The starting design was a 77-residue minibinder against a hemerythrin-like domain-containing protein.

Target: MTTAKQKDACDLLDADHKAVKKMFGEFEELTEARGNTREKKRALAEKICRELTVHTRIEEEIFYPGIRNAIRDELMMSEAEVEHESAKQLIAQIQAMEPGDAHYDAKVMVLGEYVDHHVKEERNEMFPKARATKVDLVKMRDALQARKEELMAEYEEKAAA

Starting binder: SFFLFNDEFFNELADSFRDVRERYRRRGFSRDEYLSRDVVRDFLRDFLRRNGYARFRDPDDDRLLKILRVFLRSVFR

Co-folded model of the target and the binder:
């Protein structure tokens, strides 16, 4: 039995990481641009925060519980959860701010640093360990995708209201 | 550590730079001059070392300096 060519849970999560990293790069460009960029910054930061909120939720609801016992590295799992809480606190602060606030750009860029660190730890340590287990990561990908779509639809509905 | 970037840190940074800005303005320097990359870099190195932050973050870290300069430029528009 071989699963070598099928996309798995780690591939899905890594694609989310790459998309968010690109958006942080775009935000940084806005901090260097001339002219009034406030509305562009707000729109991009809101998208970043939404994508990260959905991403952390599917990891916490499905991915982390699904691999925790198989990986047998409680320190790694606890560290990842602490990093999630730190990101959530920054997201809440950013969502409560106006883009004209003096802290706004710096806090979004700091969020980018938190995320970059967390993503590197997952890519370099957690994902290889998860793939070395017997967990069906291909099936888990389907669960993650379905949940992601549900959460995105919920946020789109709230934004339209 | 990422805890270095809390509100207290940013407020202390802004308060300390306010004194730098006042000294430069008294000498006739413009905003572009006292917020130049070199002036801010020298200030940030001194600030991080003086306040003990160099033990946790490299004061010559270009990424750290970029984030903190973005902040200072936002505060002192």
């Amino acid at each position: 039995m071989t699963t070598a060519k099928q996309k798995d849970a780690c591939d899905l999560l890594d694609a989310d990481h790459k998309a968010v990293k690109k958006m942080f790069g775009e935000f940084e460009e806005l901090t260097e641009a001339r002219g009034n960029t406030r509305e562009k910054k707000r729109a991009l930061a809101e998208k970043i925060c939404r994508e990260l909120t959905v991403h952390t939720r599917i990891e916490e609801e499905i991915f982390y519980p699904g691999i925790r016992n198989a990986i047998r590295d409680e320190l790694m799992m606890s560290e990842a959860e602490v990093e999630h809480e730190s990101a959530k606190q920054l997201i809440a602060q950013i969502q409560a701010m106006e883009p004209g606030d003096a802290h706004y750009d710096a806090k979004v860029m700091v969020l980018g640093e938190y995320v970059d660190h967390h993503v590197k730890e997952e890519r370099n340590e957690m994902f290889p360990k998860a793939r070395a287990t017997k967990v069906d990561l291909v099936k888990m990908r389907d669960a993650l995708q379905a949940r992601k779509e549900e959460l995105m639809a919920e946020y789109e509905e709230k934004a339209a209201a | 550590s990422f805890f270095l970037f809390n509100d207290e840190f940013f407020n202390e940074l802004a308060d300390s730079f306010r004194d730098v800005r006042e000294r430069y303005r008294r000498r006739g320097f413009s905003r572009d001059e006292y917020l130049s990359r070199d002036v801010v870099r020298d200030f940030l190195r001194d600030f991080l070392r003086r306040n003990g932050y160099a033990r946790f973050r490299d004061p010559d870290d270009d990424r750290l300096l970029k984030i903190l300069r973005v902040f200072l430029r936002s505060v002192f528009r």

The binder met a largely helical target surface with its N-terminal loop, helix 1 and helix 4. Binder residues F5, F10, I67, V70 and F71 covered a patch formed by the target's A102, H103, A106, M109 and V110, while F2 lay against target E113, Y114 and H117. Salt bridges joined binder D7 to target K107, R63 to E28 and E113, and K66 to E28 and E32.

All structures and rankings here were computed, and none was checked by experiment. Each mutant was compared with its parent, the best design up to that point.

## L13→F

Binder L13, in helix 1, had no stable contact with the target. With phenylalanine there, the mutant ranked far better and became the parent. F13 stayed off the target too, but binder N11 gained a hydrogen bond to target H103, D7 came against H103, and F10 traded H103 for V110. The larger ring may have adjusted how helix 1 sat.

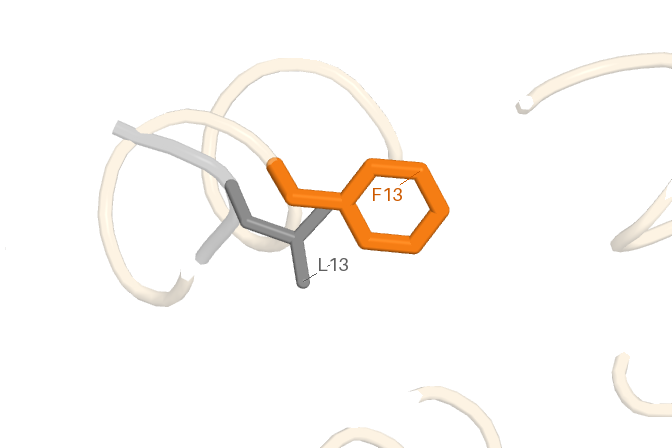
L13→F, with the old side chain gray and the new one orange; target residues, blue in these close-ups, are too distant to appear. In every panel, a dashed line is a polar contact in that particular model; some don't hold up in repeat predictions, and the text doesn't count them.

## F10→W

In helix 1, binder F10 rested on target A106 and V110. The predicted effect of tryptophan was negative. W10 touched H103 and A106 but not V110, and binder D7 and F71 lost contact with H103 and A106, respectively. The bulkier ring probably crowded its neighbors.

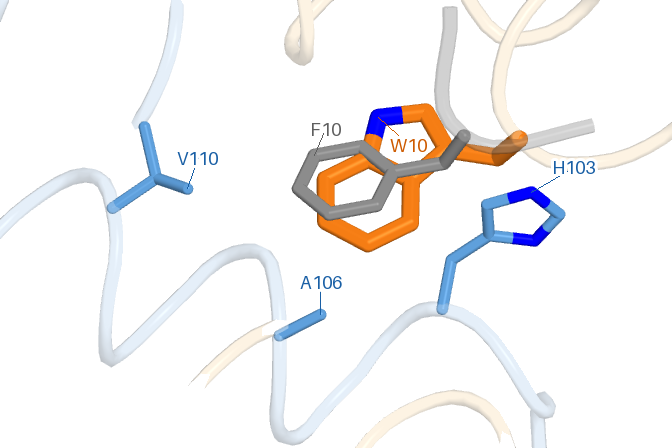
F10→W beside target H103, A106 and V110.

## F2→Y

Binder F2, in the N-terminal loop, lay against target Y114 and H117. Adding a hydroxyl left the ranking about level, so the parent stayed. Y2 kept Y114 and formed a backbone hydrogen bond to it, but lost H117, perhaps an even exchange.

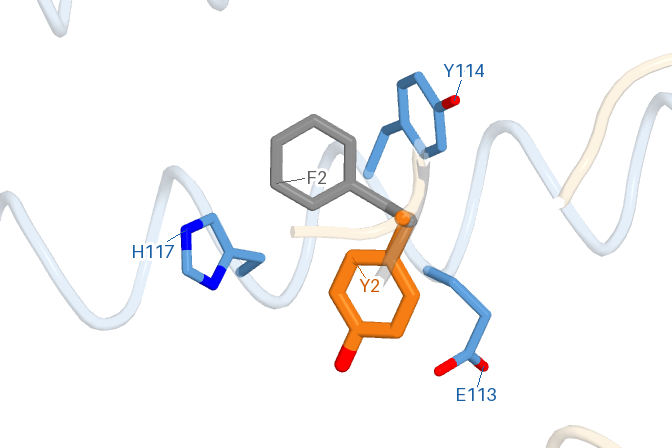
F2→Y with target E113, Y114 and H117.

## F5→Y

The binder's loop residue F5 touched target V110. The tyrosine mutant ranked better and was carried forward. Y5 hydrogen-bonded to H103, lay against H103, A106, K107 and V110, and made a backbone hydrogen bond to Y114. Binder F3 also reached V110, which F10 left. Tyrosine likely suited this spot by offering a ring to the nonpolar patch and a hydroxyl to its polar edge.

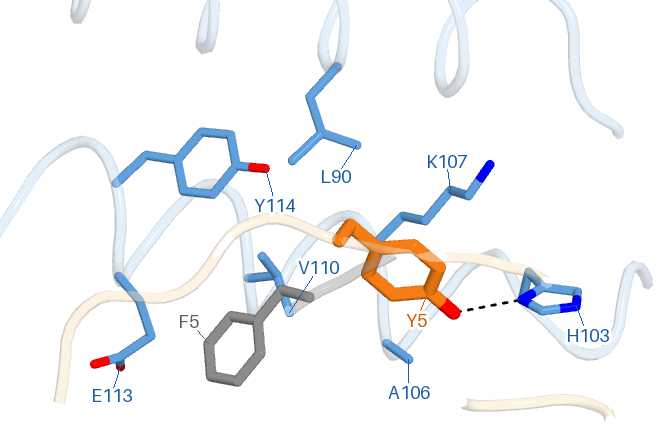
F5→Y among target residues including H103, K107, V110 and Y114.

## N11→D

Binder N11, in helix 1, hydrogen-bonded to target H103. Aspartate made no appreciable difference to the ranking and was not kept. D11 preserved the bond, suggesting that a similarly sized polar group could serve even when charged.

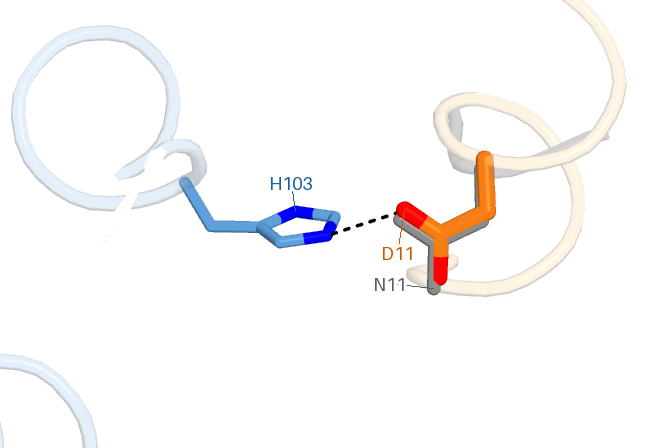
N11→D next to target H103.

## F10→N

In the current parent, binder F10 only grazed target H103 and A106. The asparagine mutant ranked far worse. N10 merely brushed H103, and the binder's loop lost its F2–H117 and F3–V110 contacts and the Y5–Y114 backbone bond. The phenyl ring may have supported that loop in a way a small polar side chain could not.

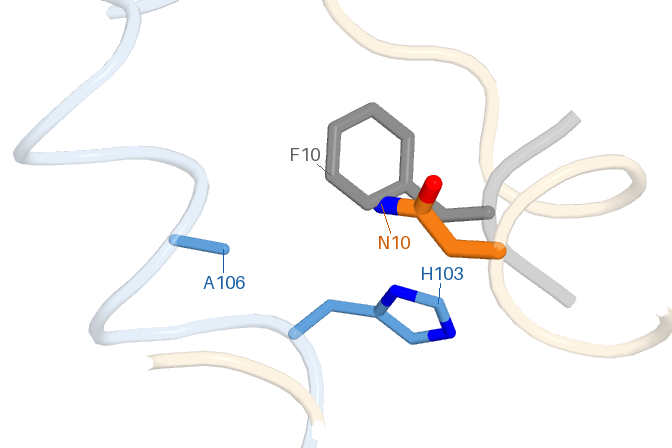
F10→N near target H103 and A106.

## N11→Q

This mutation lengthened binder N11, the hydrogen-bond partner of target H103, by one methylene. Its predicted effect was negative. Q11 made only glancing contact with H103, and binder Y5 no longer rested against that histidine. The extra length probably put the amide out of position.

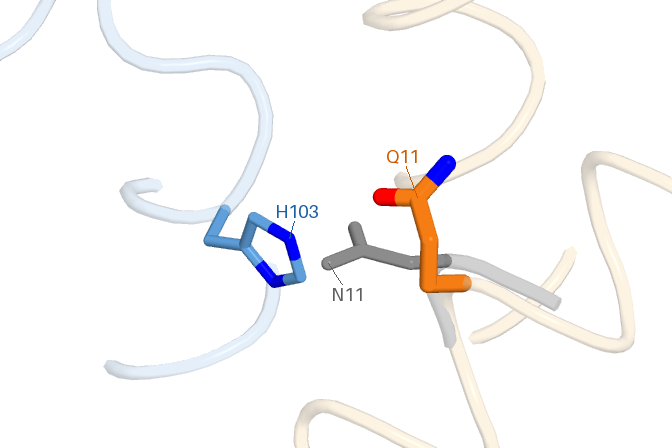
N11→Q alongside target H103.

## F10→L

Leucine replaced binder F10, which lightly touched target H103 and A106. The result ranked worse. L10 made the same faint contacts, but binder Y5 left H103 for E113, and F3 lost V110. Together with the tryptophan and asparagine results, this suggested a need for phenylalanine's particular size and shape.

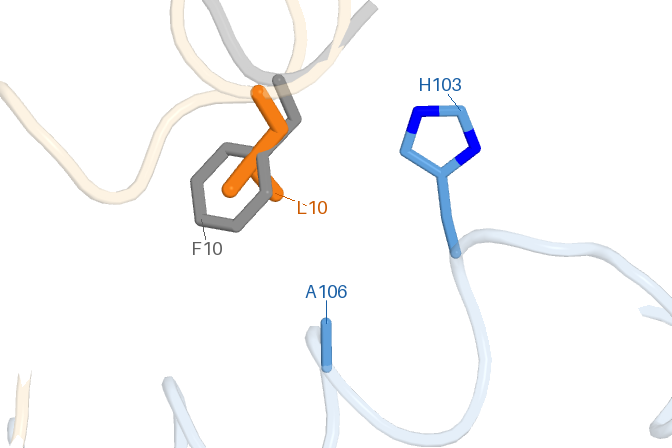
F10→L with target H103 and A106.

## D7→H

Binder D7, in helix 1, touched target H103 and formed a salt bridge with K107. Histidine had a negative predicted effect. H7 still met H103, but the salt bridge was gone, most likely because a largely neutral ring could not replace a carboxylate opposite lysine.

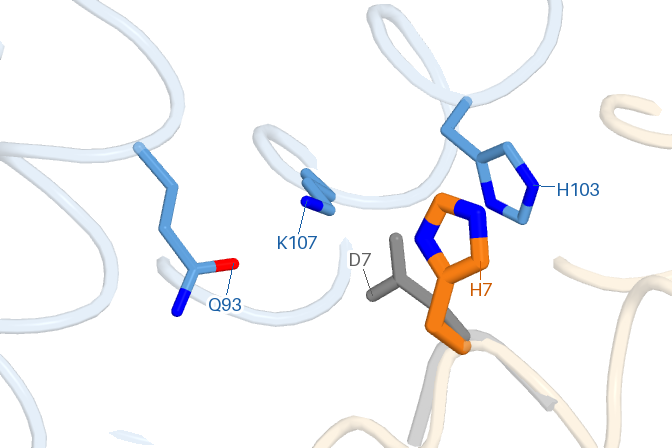
D7→H with target Q93, H103 and K107.

## I67→V

From helix 4, binder I67 pressed against target A106, M109 and V110. Shortening it to valine made the design rank far worse. V67 reached the same residues, yet the R63–E28 and K66–E32 salt bridges to the target disappeared. The missing methyl group may have changed how helix 4 was seated.

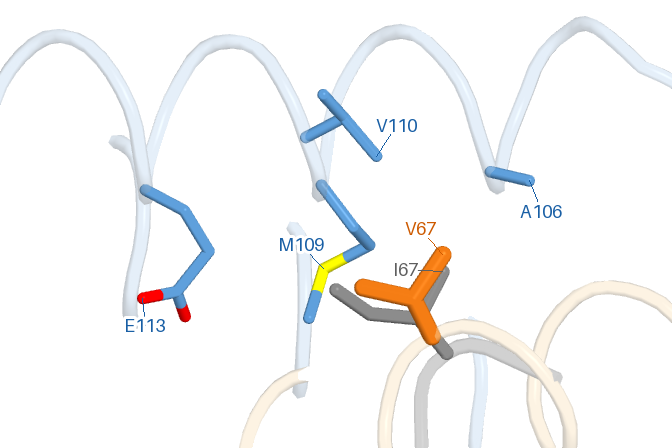
I67→V facing target A106, M109, V110 and E113.

## F71→L

Binder F71, also in helix 4, covered target A102, H103 and A106. The leucine mutant ranked worse. L71 lost A102 and, among other shifts, binder Y5 let go of H103. Leucine was probably too small to cover the surface left open by the short alanine side chains.

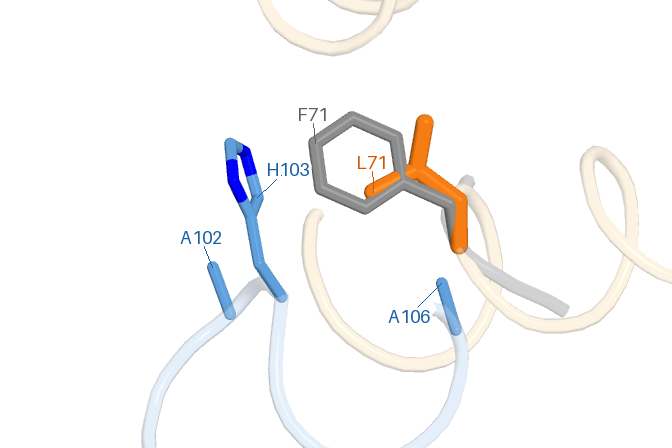
F71→L against target A102, H103 and A106.

## F71→K

Lysine was next put in place of binder F71 over target A102, H103 and A106. The predicted effect was strongly negative. No reliable binding arrangement emerged, so its contacts were unknown. A flexible, charged side chain was plausibly a poor match for this mostly nonpolar spot near target K107.

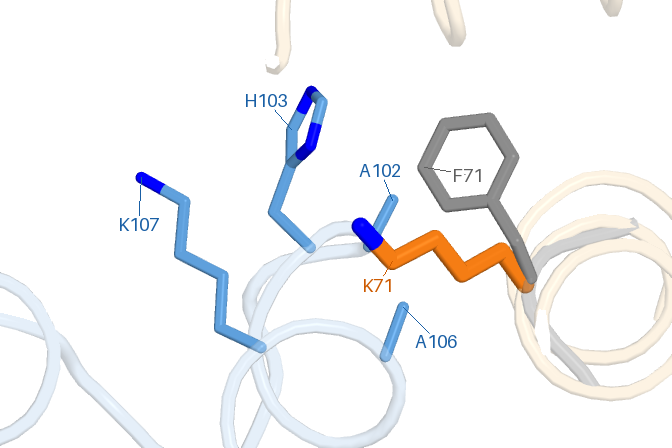
F71→K laid onto the parent's pose, with target A102, H103, A106 and K107.

## S74→A

Binder S74, in helix 4, sat against target A102. With alanine, the design ranked far worse. The binder shifted on the target: A74 met A106, binder R63 reached H117, and the loop lost contacts with H103, V110 and H117. Serine may have helped fix the helix's position, though its contacts did not show how.

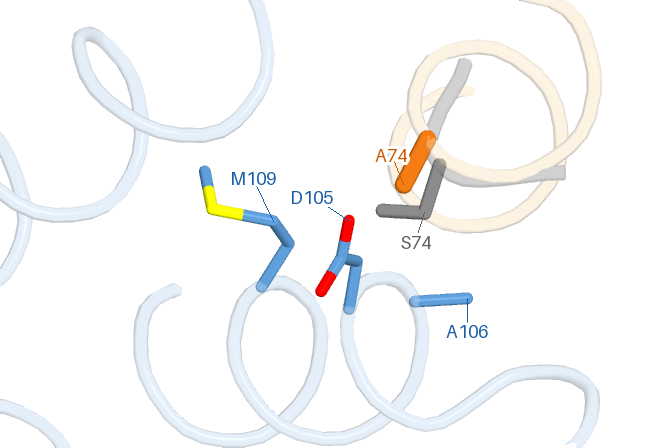
S74→A with the parent laid onto the new pose, near target D105, A106 and M109.

## F2→I

Isoleucine replaced the binder's F2 ring, which lay on target Y114 and H117. The ranking was essentially unchanged, and F2 stayed. I2 only skimmed E113, so the ring's contacts apparently mattered little, consistent with the neutral tyrosine result.

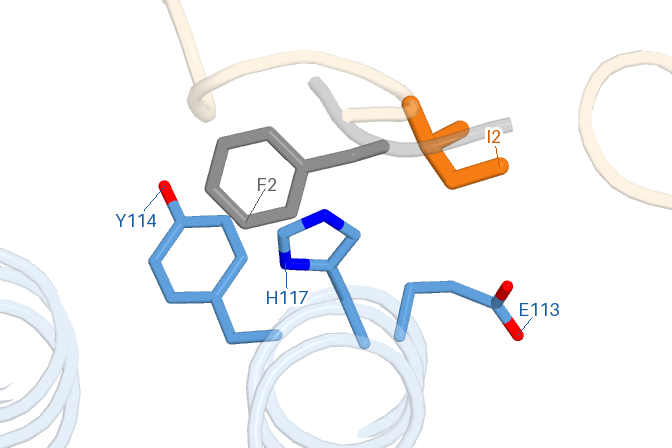
F2→I near target E113, Y114 and H117.

## N11→L

Binder N11, hydrogen-bonded to target H103, was changed to the similarly sized but nonpolar leucine. This mutant ranked far worse. It could not be placed on the target with confidence. Leucine's side chain cannot hydrogen-bond, and the aspartate and glutamine results likewise pointed to a need for a short polar group.

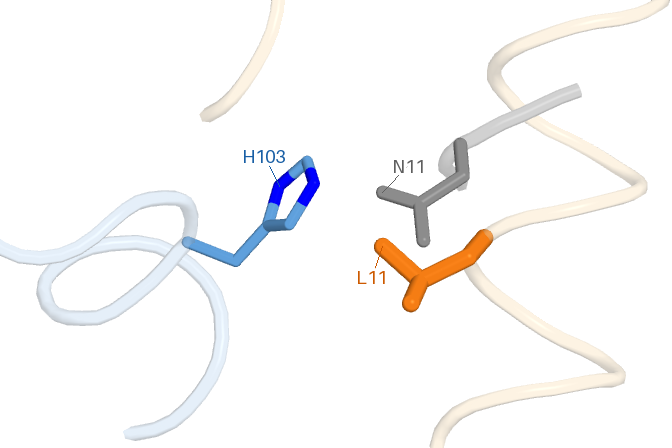
N11→L beside target H103.

## F3→H

Binder F3, in the N-terminal loop, touched target V110. The predicted effect of histidine was positive, and the mutation was kept. H3 had no lasting target contact, but binder F10 regained V110 and D7 hydrogen-bonded to H103, while Y5 left H103 and A106 and met E113. The benefit may have come from this rearrangement, although the contacts alone did not explain it.

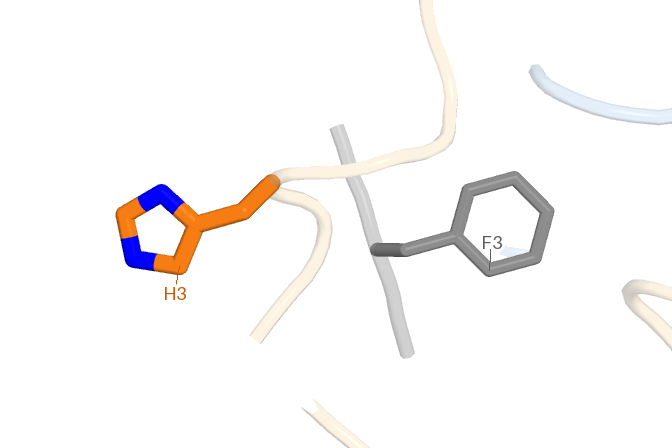
F3→H with the parent laid onto the new pose; no target residue is near enough to be shown.

## What the predictions favored

The best design carried L13→F, F5→Y and F3→H. It ranked far better than the start, and its interface was predicted with confidence.

Final binder: SFHLYNDEFFNEFADSFRDVRERYRRRGFSRDEYLSRDVVRDFLRDFLRRNGYARFRDPDDDRLLKILRVFLRSVFR

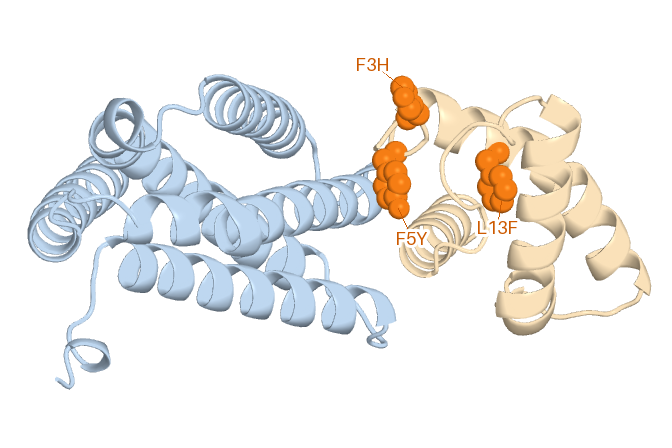
The final complex, with the target pale blue, the binder pale orange and the mutated side chains as orange spheres.

The predictions favored closely fitted hydrophobic side chains over target A102, A106, M109 and V110: phenylalanine at binder positions 10 and 71, and isoleucine at 67. At the polar edge, they favored tyrosine at 5, aspartate at 7 opposite target K107, and asparagine or aspartate at 11 for H103. Serine was preferred to alanine at 74. Binder R63 and K66 paired with the target's acidic E28, E32 and E113, but were never mutated.

Position 2 tolerated both substitutions, while F13 and H3 helped without steady target contact. The changes to avoid, by these predictions, were shrinking the hydrophobic side chains at 10, 67 or 71, enlarging F10, putting lysine at 71, removing the charge at 7, and making position 11 longer or nonpolar.